# Minibinder variants against a Cellulomonas YCII-related domain-containing protein

Target sequence: MTDDRTRWMVLLYEDEQAWADATPEQQEAYLDRHRDYETRAGDHGVAILSSDALQPTTTATTLRPDADRTATDGPFAETTEHLGGFYLVEAATQDDVVAHARLLPPSYTIEVRPVAIL

Starting binder: SERLRRALERLRDQARRDRREMRRERPSEELDRYFDVLERLIDYAIDDVEAGRFSPGSTAAVGLAFIFTRRRIGRPAEDHPALRELRRAAEAAR

The two are predicted to dock like this:
């Protein structure tokens, strides 16, 4: 436990139309922010283990927790913000992870949560 | 991986062809700027691969930017051969 670095999910939520509607300048700003986050992770004591971006929610299938386990097209939430991507990271503390996450685009809602030890 | 680098280069070549086609058929300064962003994104991903880094998020962002740029010029985006190869090369690099 000690000396083993804890892992966190850094979950990125945004309105899907934000990228599609973004001007070239806005898209470049998104790119620059992600570039900064990824290239400067070591400076903040954060090691990025994995990352991915998700395809649009129109490609999703949702299984409901009803008796029939109903499958529906689309995401489970009908909010404007959806999970669009993630980073899996190692760091010494959650505060370090949060501080580094501030480099990501300011339009994201970011949820930082430790990965359970099983 | 060499396959991922080649896939990104093929995608860049396709983006450059799309840009030339747009300039010939319906030139647009705004579309040119979207192509600038797309080509820069591809170049960054190539640089990462050449440095021995793999970022699945960066590769996915390239794919999405390619799709949206093709849609903006009125061209089919889904199931494009260059995009299929990028996806396969990225999967193999995991």
């Amino acid at each position: 436990m000690t000396d083993d670095r804890t892992r966190w999910m850094v979950l990125l939520y945004e309105d899907e139309q934000a990228w599609a509607d973004a001007t070239p300048e806005q898209q470049e700003a998104y790119l620059d922010r992600h570039r900064d986050y990824e290239t400067r992770a070591g400076d903040h004591g954060v090691a990025i283990l994995s990352s991915d971006a998700l395809q649009p929610t129109t490609t999703a299938t949702t299984l409901r927790p009803d008796a029939d386990r109903t499958a529906t097209d689309g995401p489970f939430a009908e909010t404007t913000e959806h999970l669009g991507g993630f980073y899996l990271v190692e760091a010494a503390t959650q505060d370090d992870v949060v501080a580094h996450a501030r480099l990501l685009p300011p339009s994201y809602t970011i949820e930082v949560r430790p990965v359970a030890i099983l | 991986s060499e396959r991922l680098r080649r896939a990104l280069e093929r995608l860049r070549d396709q983006a450059r062809r799309d840009r030339r086609e747009m300039r010939r058929e319906r030139p647009s300064e705004e579309l040119d700027r979207y192509f600038d962003v797309l080509e820069r994104l591809i170049d960054y991903a190539i640089d990462d691969v050449e440095a021995g880094r793999f970022s699945p998020g960066s590769t996915a962002a390239v794919g999405l930017a390619f799709i949206f740029t093709r849609r903006r010029i009125g061209r089919p985006a889904e199931d494009h051969p260059a995009l299929r190869e990028l996806r396969r090369a990225a999967e193999a690099a995991r």

All structures and shifts in binding described here are computed predictions, not measurements.

1. F68I and R94K change binder residues that rest on target W19 and A20 and form a salt bridge with target D52, respectively. Predicted binding is reduced, and the starting binder remains the incumbent. The variant cannot be placed reliably on the target, and the two effects cannot be separated.

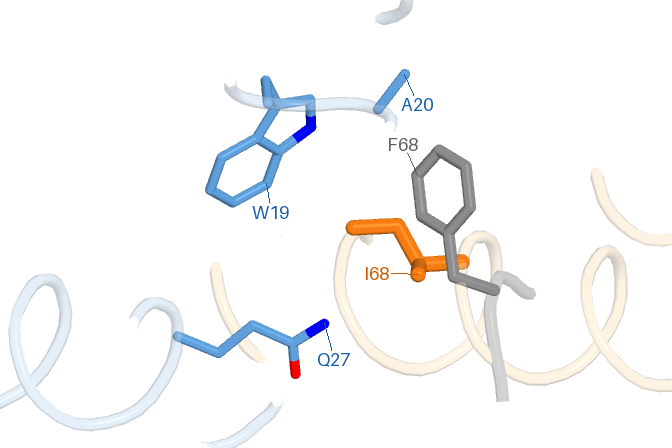
F68I beside target W19, A20 and Q27, with the old side chain gray, the new one orange and target residues blue. The close-ups each come from a single predicted structure, whose polar contacts are dashed; a bond that most other predictions lack is treated as absent in the text.

2. Y44R replaces a helix 2 tyrosine lying against target L31 and R35. Predicted binding is essentially unchanged, so Y44 stays. The arginine forms salt bridges with target E28 and D32, which may only compensate for the lost aromatic packing.

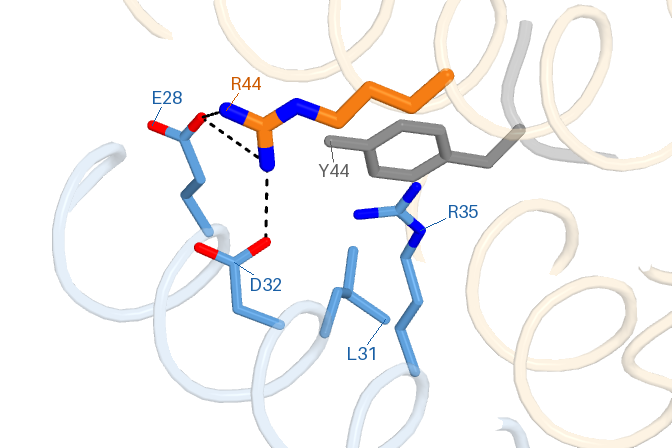
Y44R with target E28, L31, D32 and R35.

3. F68Y and R72S alter helix 3, where F68 meets target W19 and A20, and R72 hydrogen-bonds to the backbone of that same A20. The pair underperforms in silico and is dropped. No dependable binding mode emerges to show which change is responsible.

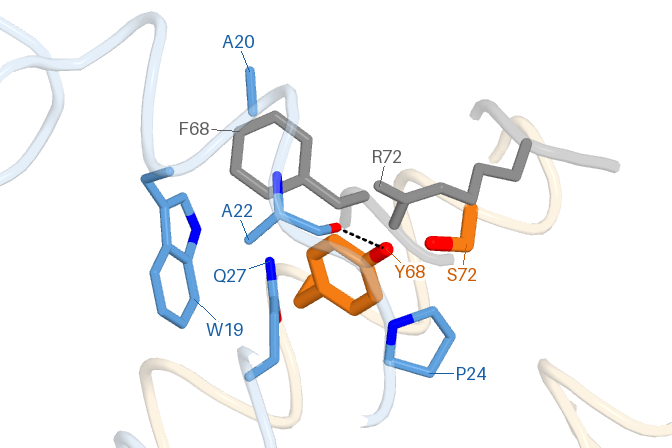
F68Y and R72S near target W19, A20 and A22.

4. L41N puts a small amide in place of a helix 2 leucine touching target L31. Predicted binding is greatly improved, and this variant becomes the incumbent. N41 still touches L31, but the binder shifts: its Y34, V37 and S55 gain packing against target A22, E28 and E38, respectively, and its R53 moves away from the like-charged target R35. A polar residue may sit better beside the charged target helix and allow this new seating.

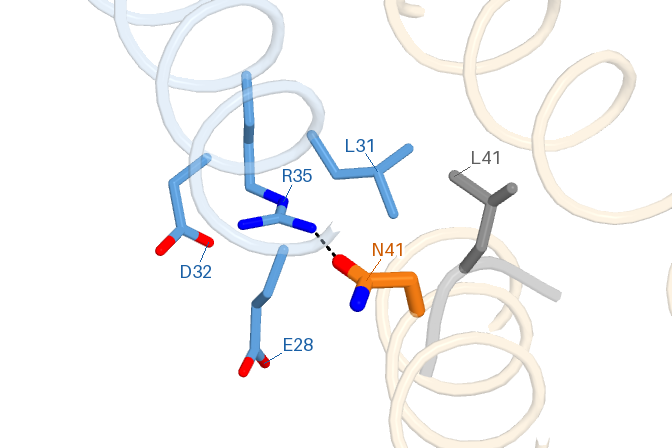
L41N among target E28, L31, D32 and R35.

5. A60R and L64Q change helix 3 residues that contact target D52 and A53, and target W19 and A53, respectively. The variant is expected to be a weaker binder and is set aside. R60 adds a hydrogen bond to target S51, but Q64 loses A53. Placing polar groups on a partly nonpolar surface may cost more than the bond returns.

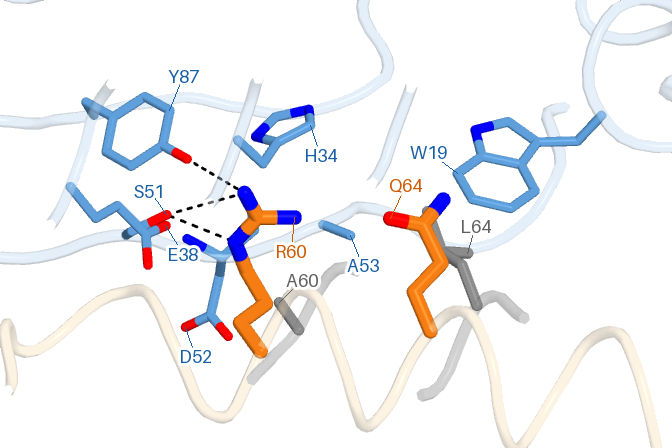
A60R and L64Q with target W19, S51, D52 and A53.

6. S58M comes with F68A; in helix 3, S58 touches target R35 and E38, while F68 covers target W19 and A20. Predicted binding holds about level, and neither is kept. M58 lies along target H34, R35 and E38, whereas A68 only grazes the target. Added packing at one site may offset the loss at the other.

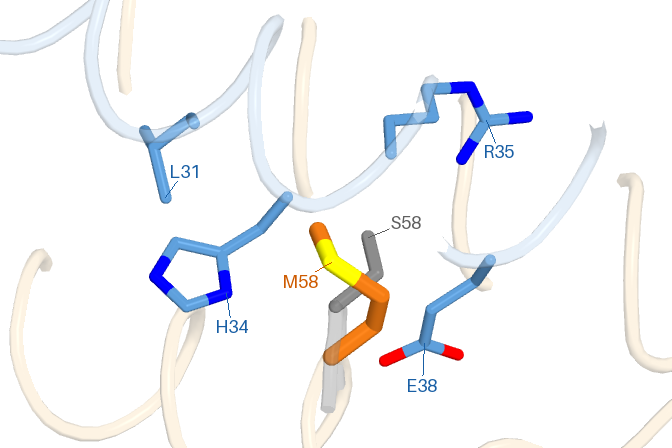
S58M beside target L31, H34, R35 and E38.

7. R72M removes an arginine that hydrogen-bonds to target Q27 and the backbone of target W19, A20 and A22. There is little difference in predicted binding, and the incumbent stands. Methionine merely brushes Q27, suggesting that these bonds bring little net benefit.

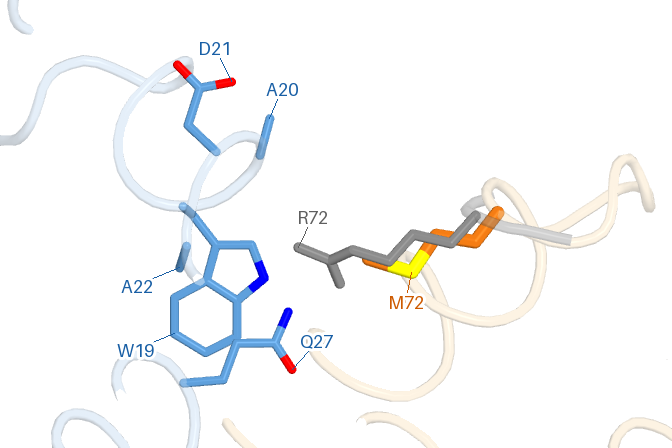
R72M near target W19, A20, A22 and Q27.

8. V37K changes a helix 2 valine nestled against target P24, Q27 and E28. This is expected to reduce affinity sharply, so V37 stays. The modelled complex is unreliable, but lysine is plausibly too long for this close approach, despite the nearby acidic residues.

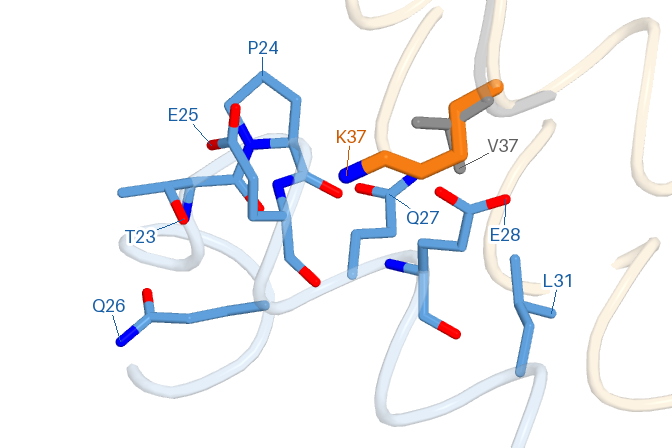
V37K laid onto the incumbent's pose, with target P24, Q27, E28 and L31.

9. R72Y puts a ring where the binder's arginine bonds to target Q27 and the backbone around target A20. The variant underperforms by a wide margin in silico and is discarded. Y72 finds no lasting contact, and packing on target A22, A53 and P56 is lost elsewhere. Since methionine is tolerated, the rigid ring is a likelier cause than the missing hydrogen bonds.

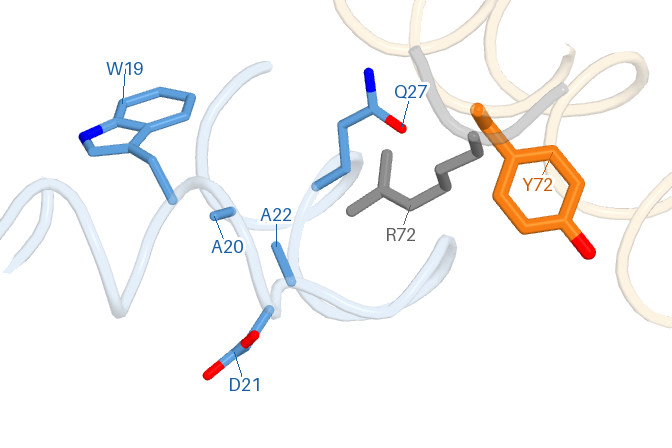
R72Y with target W19, A20, A22 and Q27.

10. N41Q lengthens the amide touching target L31, and G57L replaces a helix 3 glycine whose backbone bonds to target E38. Predicted binding is about the same, and neither is carried forward. Q41 hydrogen-bonds to target D32 and R35, and L57 reaches target S51, D52, A53 and Y87. Losses elsewhere, including the bond from the binder's S58 backbone to E38, may cancel these gains.

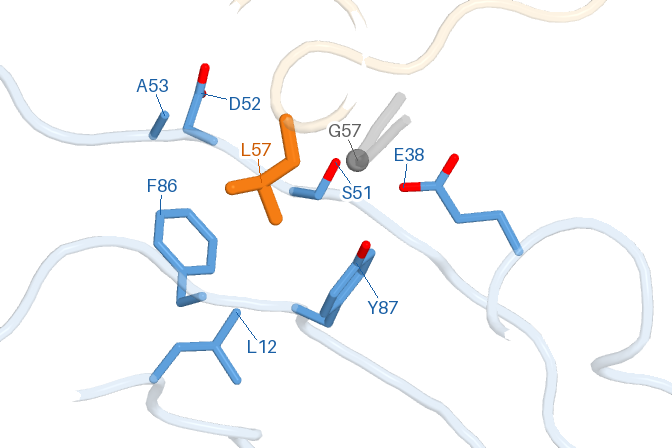
G57L facing target E38, S51, D52, A53 and Y87.

11. R33W and E78L replace a helix 2 arginine that touches target P24 and pairs with target E25, and a loop glutamate contacting target Q55 and P56. Together they reduce predicted binding and are not kept. Both new residues still touch the target, but the E25 salt bridge and a hydrogen bond to Q55 disappear, and either loss could matter.

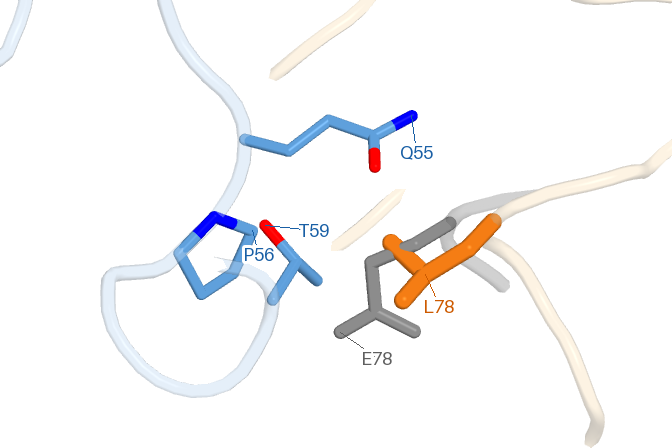
E78L near target Q55, P56 and T59.

12. V37H substitutes an imidazole ring for the valine against target P24, Q27 and E28. A much weaker binder is expected, and the incumbent stays. No trustworthy pose is obtained; taken with V37K, this suggests that the site needs a small nonpolar side chain.

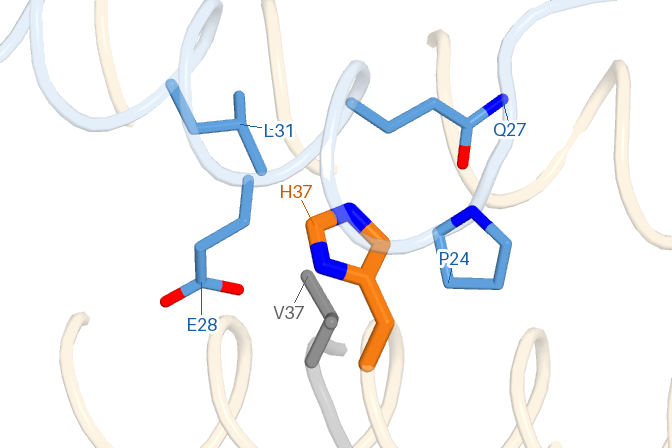
V37H among target P24, Q27, E28 and L31.

13. R71M and E78R change a helix 3 residue touching target P56 and the loop residue contacting target Q55 and P56. Predicted binding hardly moves, so both are left behind. M71 has no persistent partner and R78 retains only P56, implying that this edge of the interface contributes little.

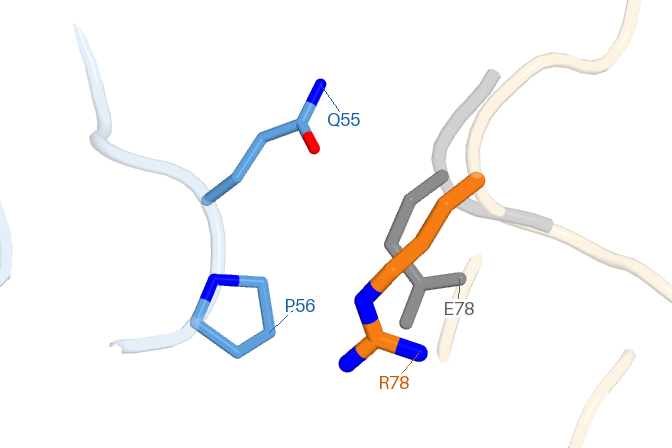
E78R beside target Q55 and P56.

14. R40D reverses the charge of a helix 2 residue paired with target E28. The variant roughly matches the incumbent in silico and does not replace it. D40 makes no stable contact with the target. The lost salt bridge may be exposed to water, where such pairs are often worth little.

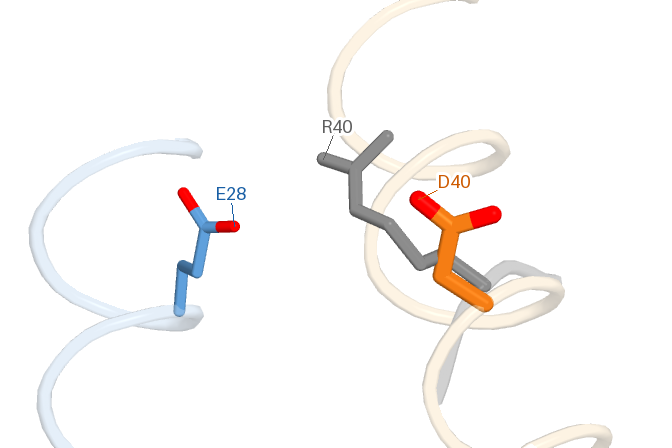
R40D with target E28.

15. F68V and R71W alter the helix 3 contacts with target W19 and A20 and with target P56, respectively. Predicted binding is strongly reduced, and the pair is dropped. The pose is too uncertain to explain why. Valine, like isoleucine in variant 1, is β-branched and may suit the helix less than alanine does, but neither is tested alone.

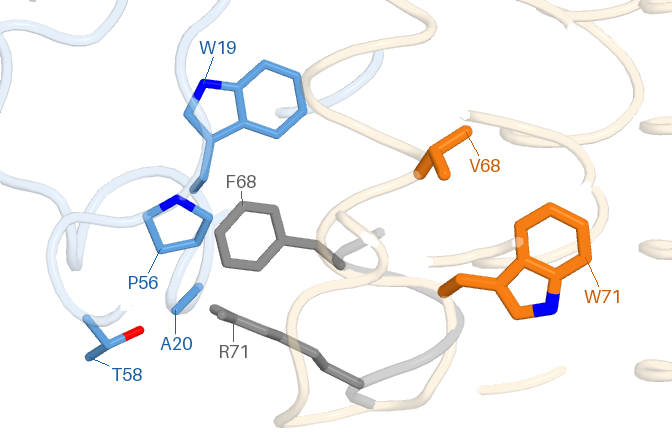
F68V and R71W laid onto the incumbent's pose, with target W19, A20, P56 and T58.

16. A60V enlarges the helix 3 alanine next to target D52 and A53. Expected affinity is effectively unchanged, and A60 is retained. Valine touches the same residues, so its extra bulk apparently finds nothing new to fill.

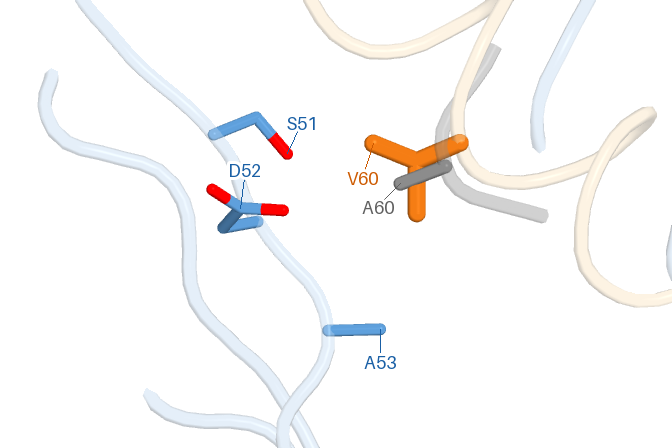
A60V beside target S51, D52 and A53.

17. S58F replaces the serine that touches target R35 and bonds through its backbone to target E38. The change is expected to enhance affinity and joins the incumbent. F58 preserves both contacts and also reaches target L31, probably burying more nonpolar surface on the target helix.

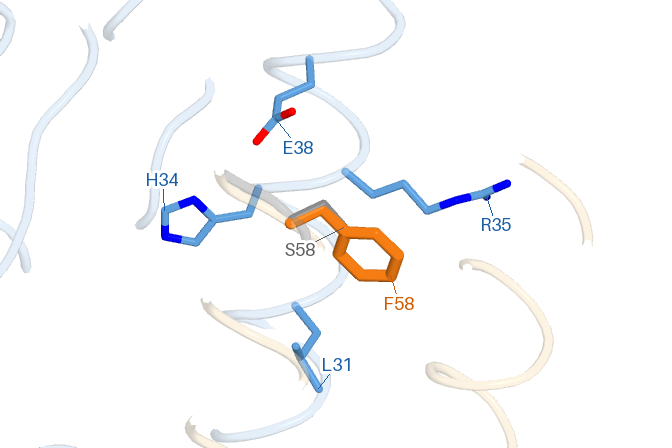
S58F with target L31, H34, R35 and E38.

18. E30R and Y34W lie in helix 2, where E30 skims target P24, and Y34 rests along target A22 to P24 and hydrogen-bonds to the A22 backbone. The variant underperforms in silico and is not adopted. R30 remains marginal, while W34 adds contact with target Q27 but lacks the hydrogen bond. Losing the tyrosine hydroxyl is a plausible cause, though it is not isolated.

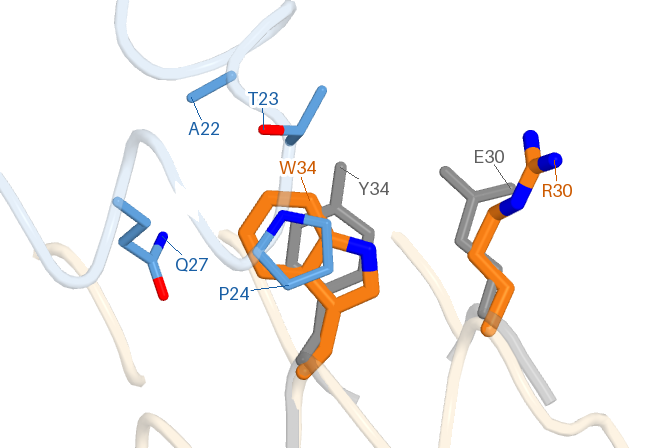
Y34W and E30R near target A22, T23, P24 and Q27.

19. G57L and A61L enlarge helix 3 residues: G57 bonds through its backbone to target E38, and A61 touches target H34. Predicted binding is improved, and both are kept. L57 fits against target H34, S51, D52, G85 and Y87, with a backbone hydrogen bond to S51, while L61 spans target W19 and H34. The leucines probably fill space between the target's helices and strands. G57L brings no net gain in variant 10, with another partner and without F58, so neither leucine can be credited alone.

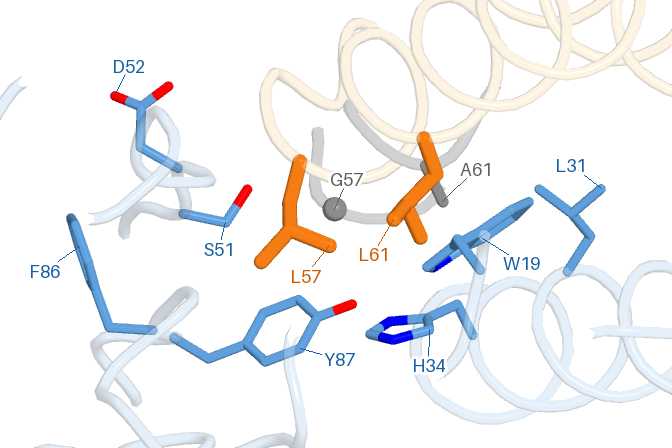
G57L and A61L among target W19, H34, S51, D52 and Y87.

The best design overall carries L41N, G57L, S58F and A61L and is expected to be a far stronger binder than the start.

Final binder: SERLRRALERLRDQARRDRREMRRERPSEELDRYFDVLERNIDYAIDDVEAGRFSPLFTALVGLAFIFTRRRIGRPAEDHPALRELRRAAEAAR

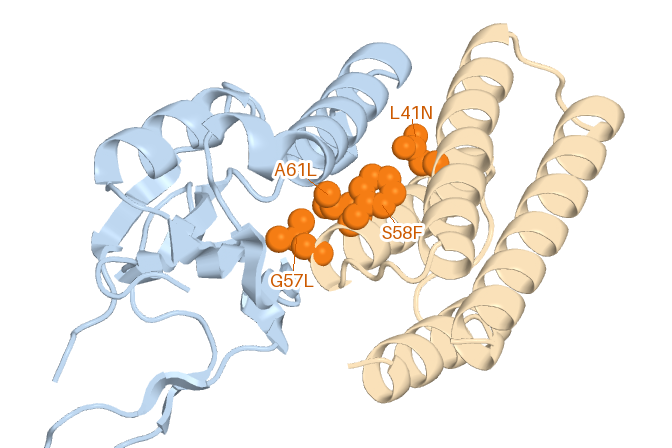
The final complex, with the target pale blue, the binder pale orange and side chains that differ from the start as orange spheres.

Against this target, the predictions favor large nonpolar side chains early in binder helix 3: phenylalanine at 58 against target L31 and R35, and leucines at 57 and 61 together, reaching target W19, H34 and the strands around S51 and Y87. On binder helix 2 they favor a small polar asparagine at 41, a compact valine at 37 and, less certainly, a tyrosine at 34 that bonds to the target backbone. Binder R33, L64 and F68 seem worth keeping, although the evidence comes only from paired changes.

The predictions disfavor larger polar residues at binder position 37, tyrosine at 72 and possibly β-branched residues at 68. Salt bridges gained at 44 or lost at 40 make little difference, so close fit appears to matter more for predicted binding than additional charge pairs.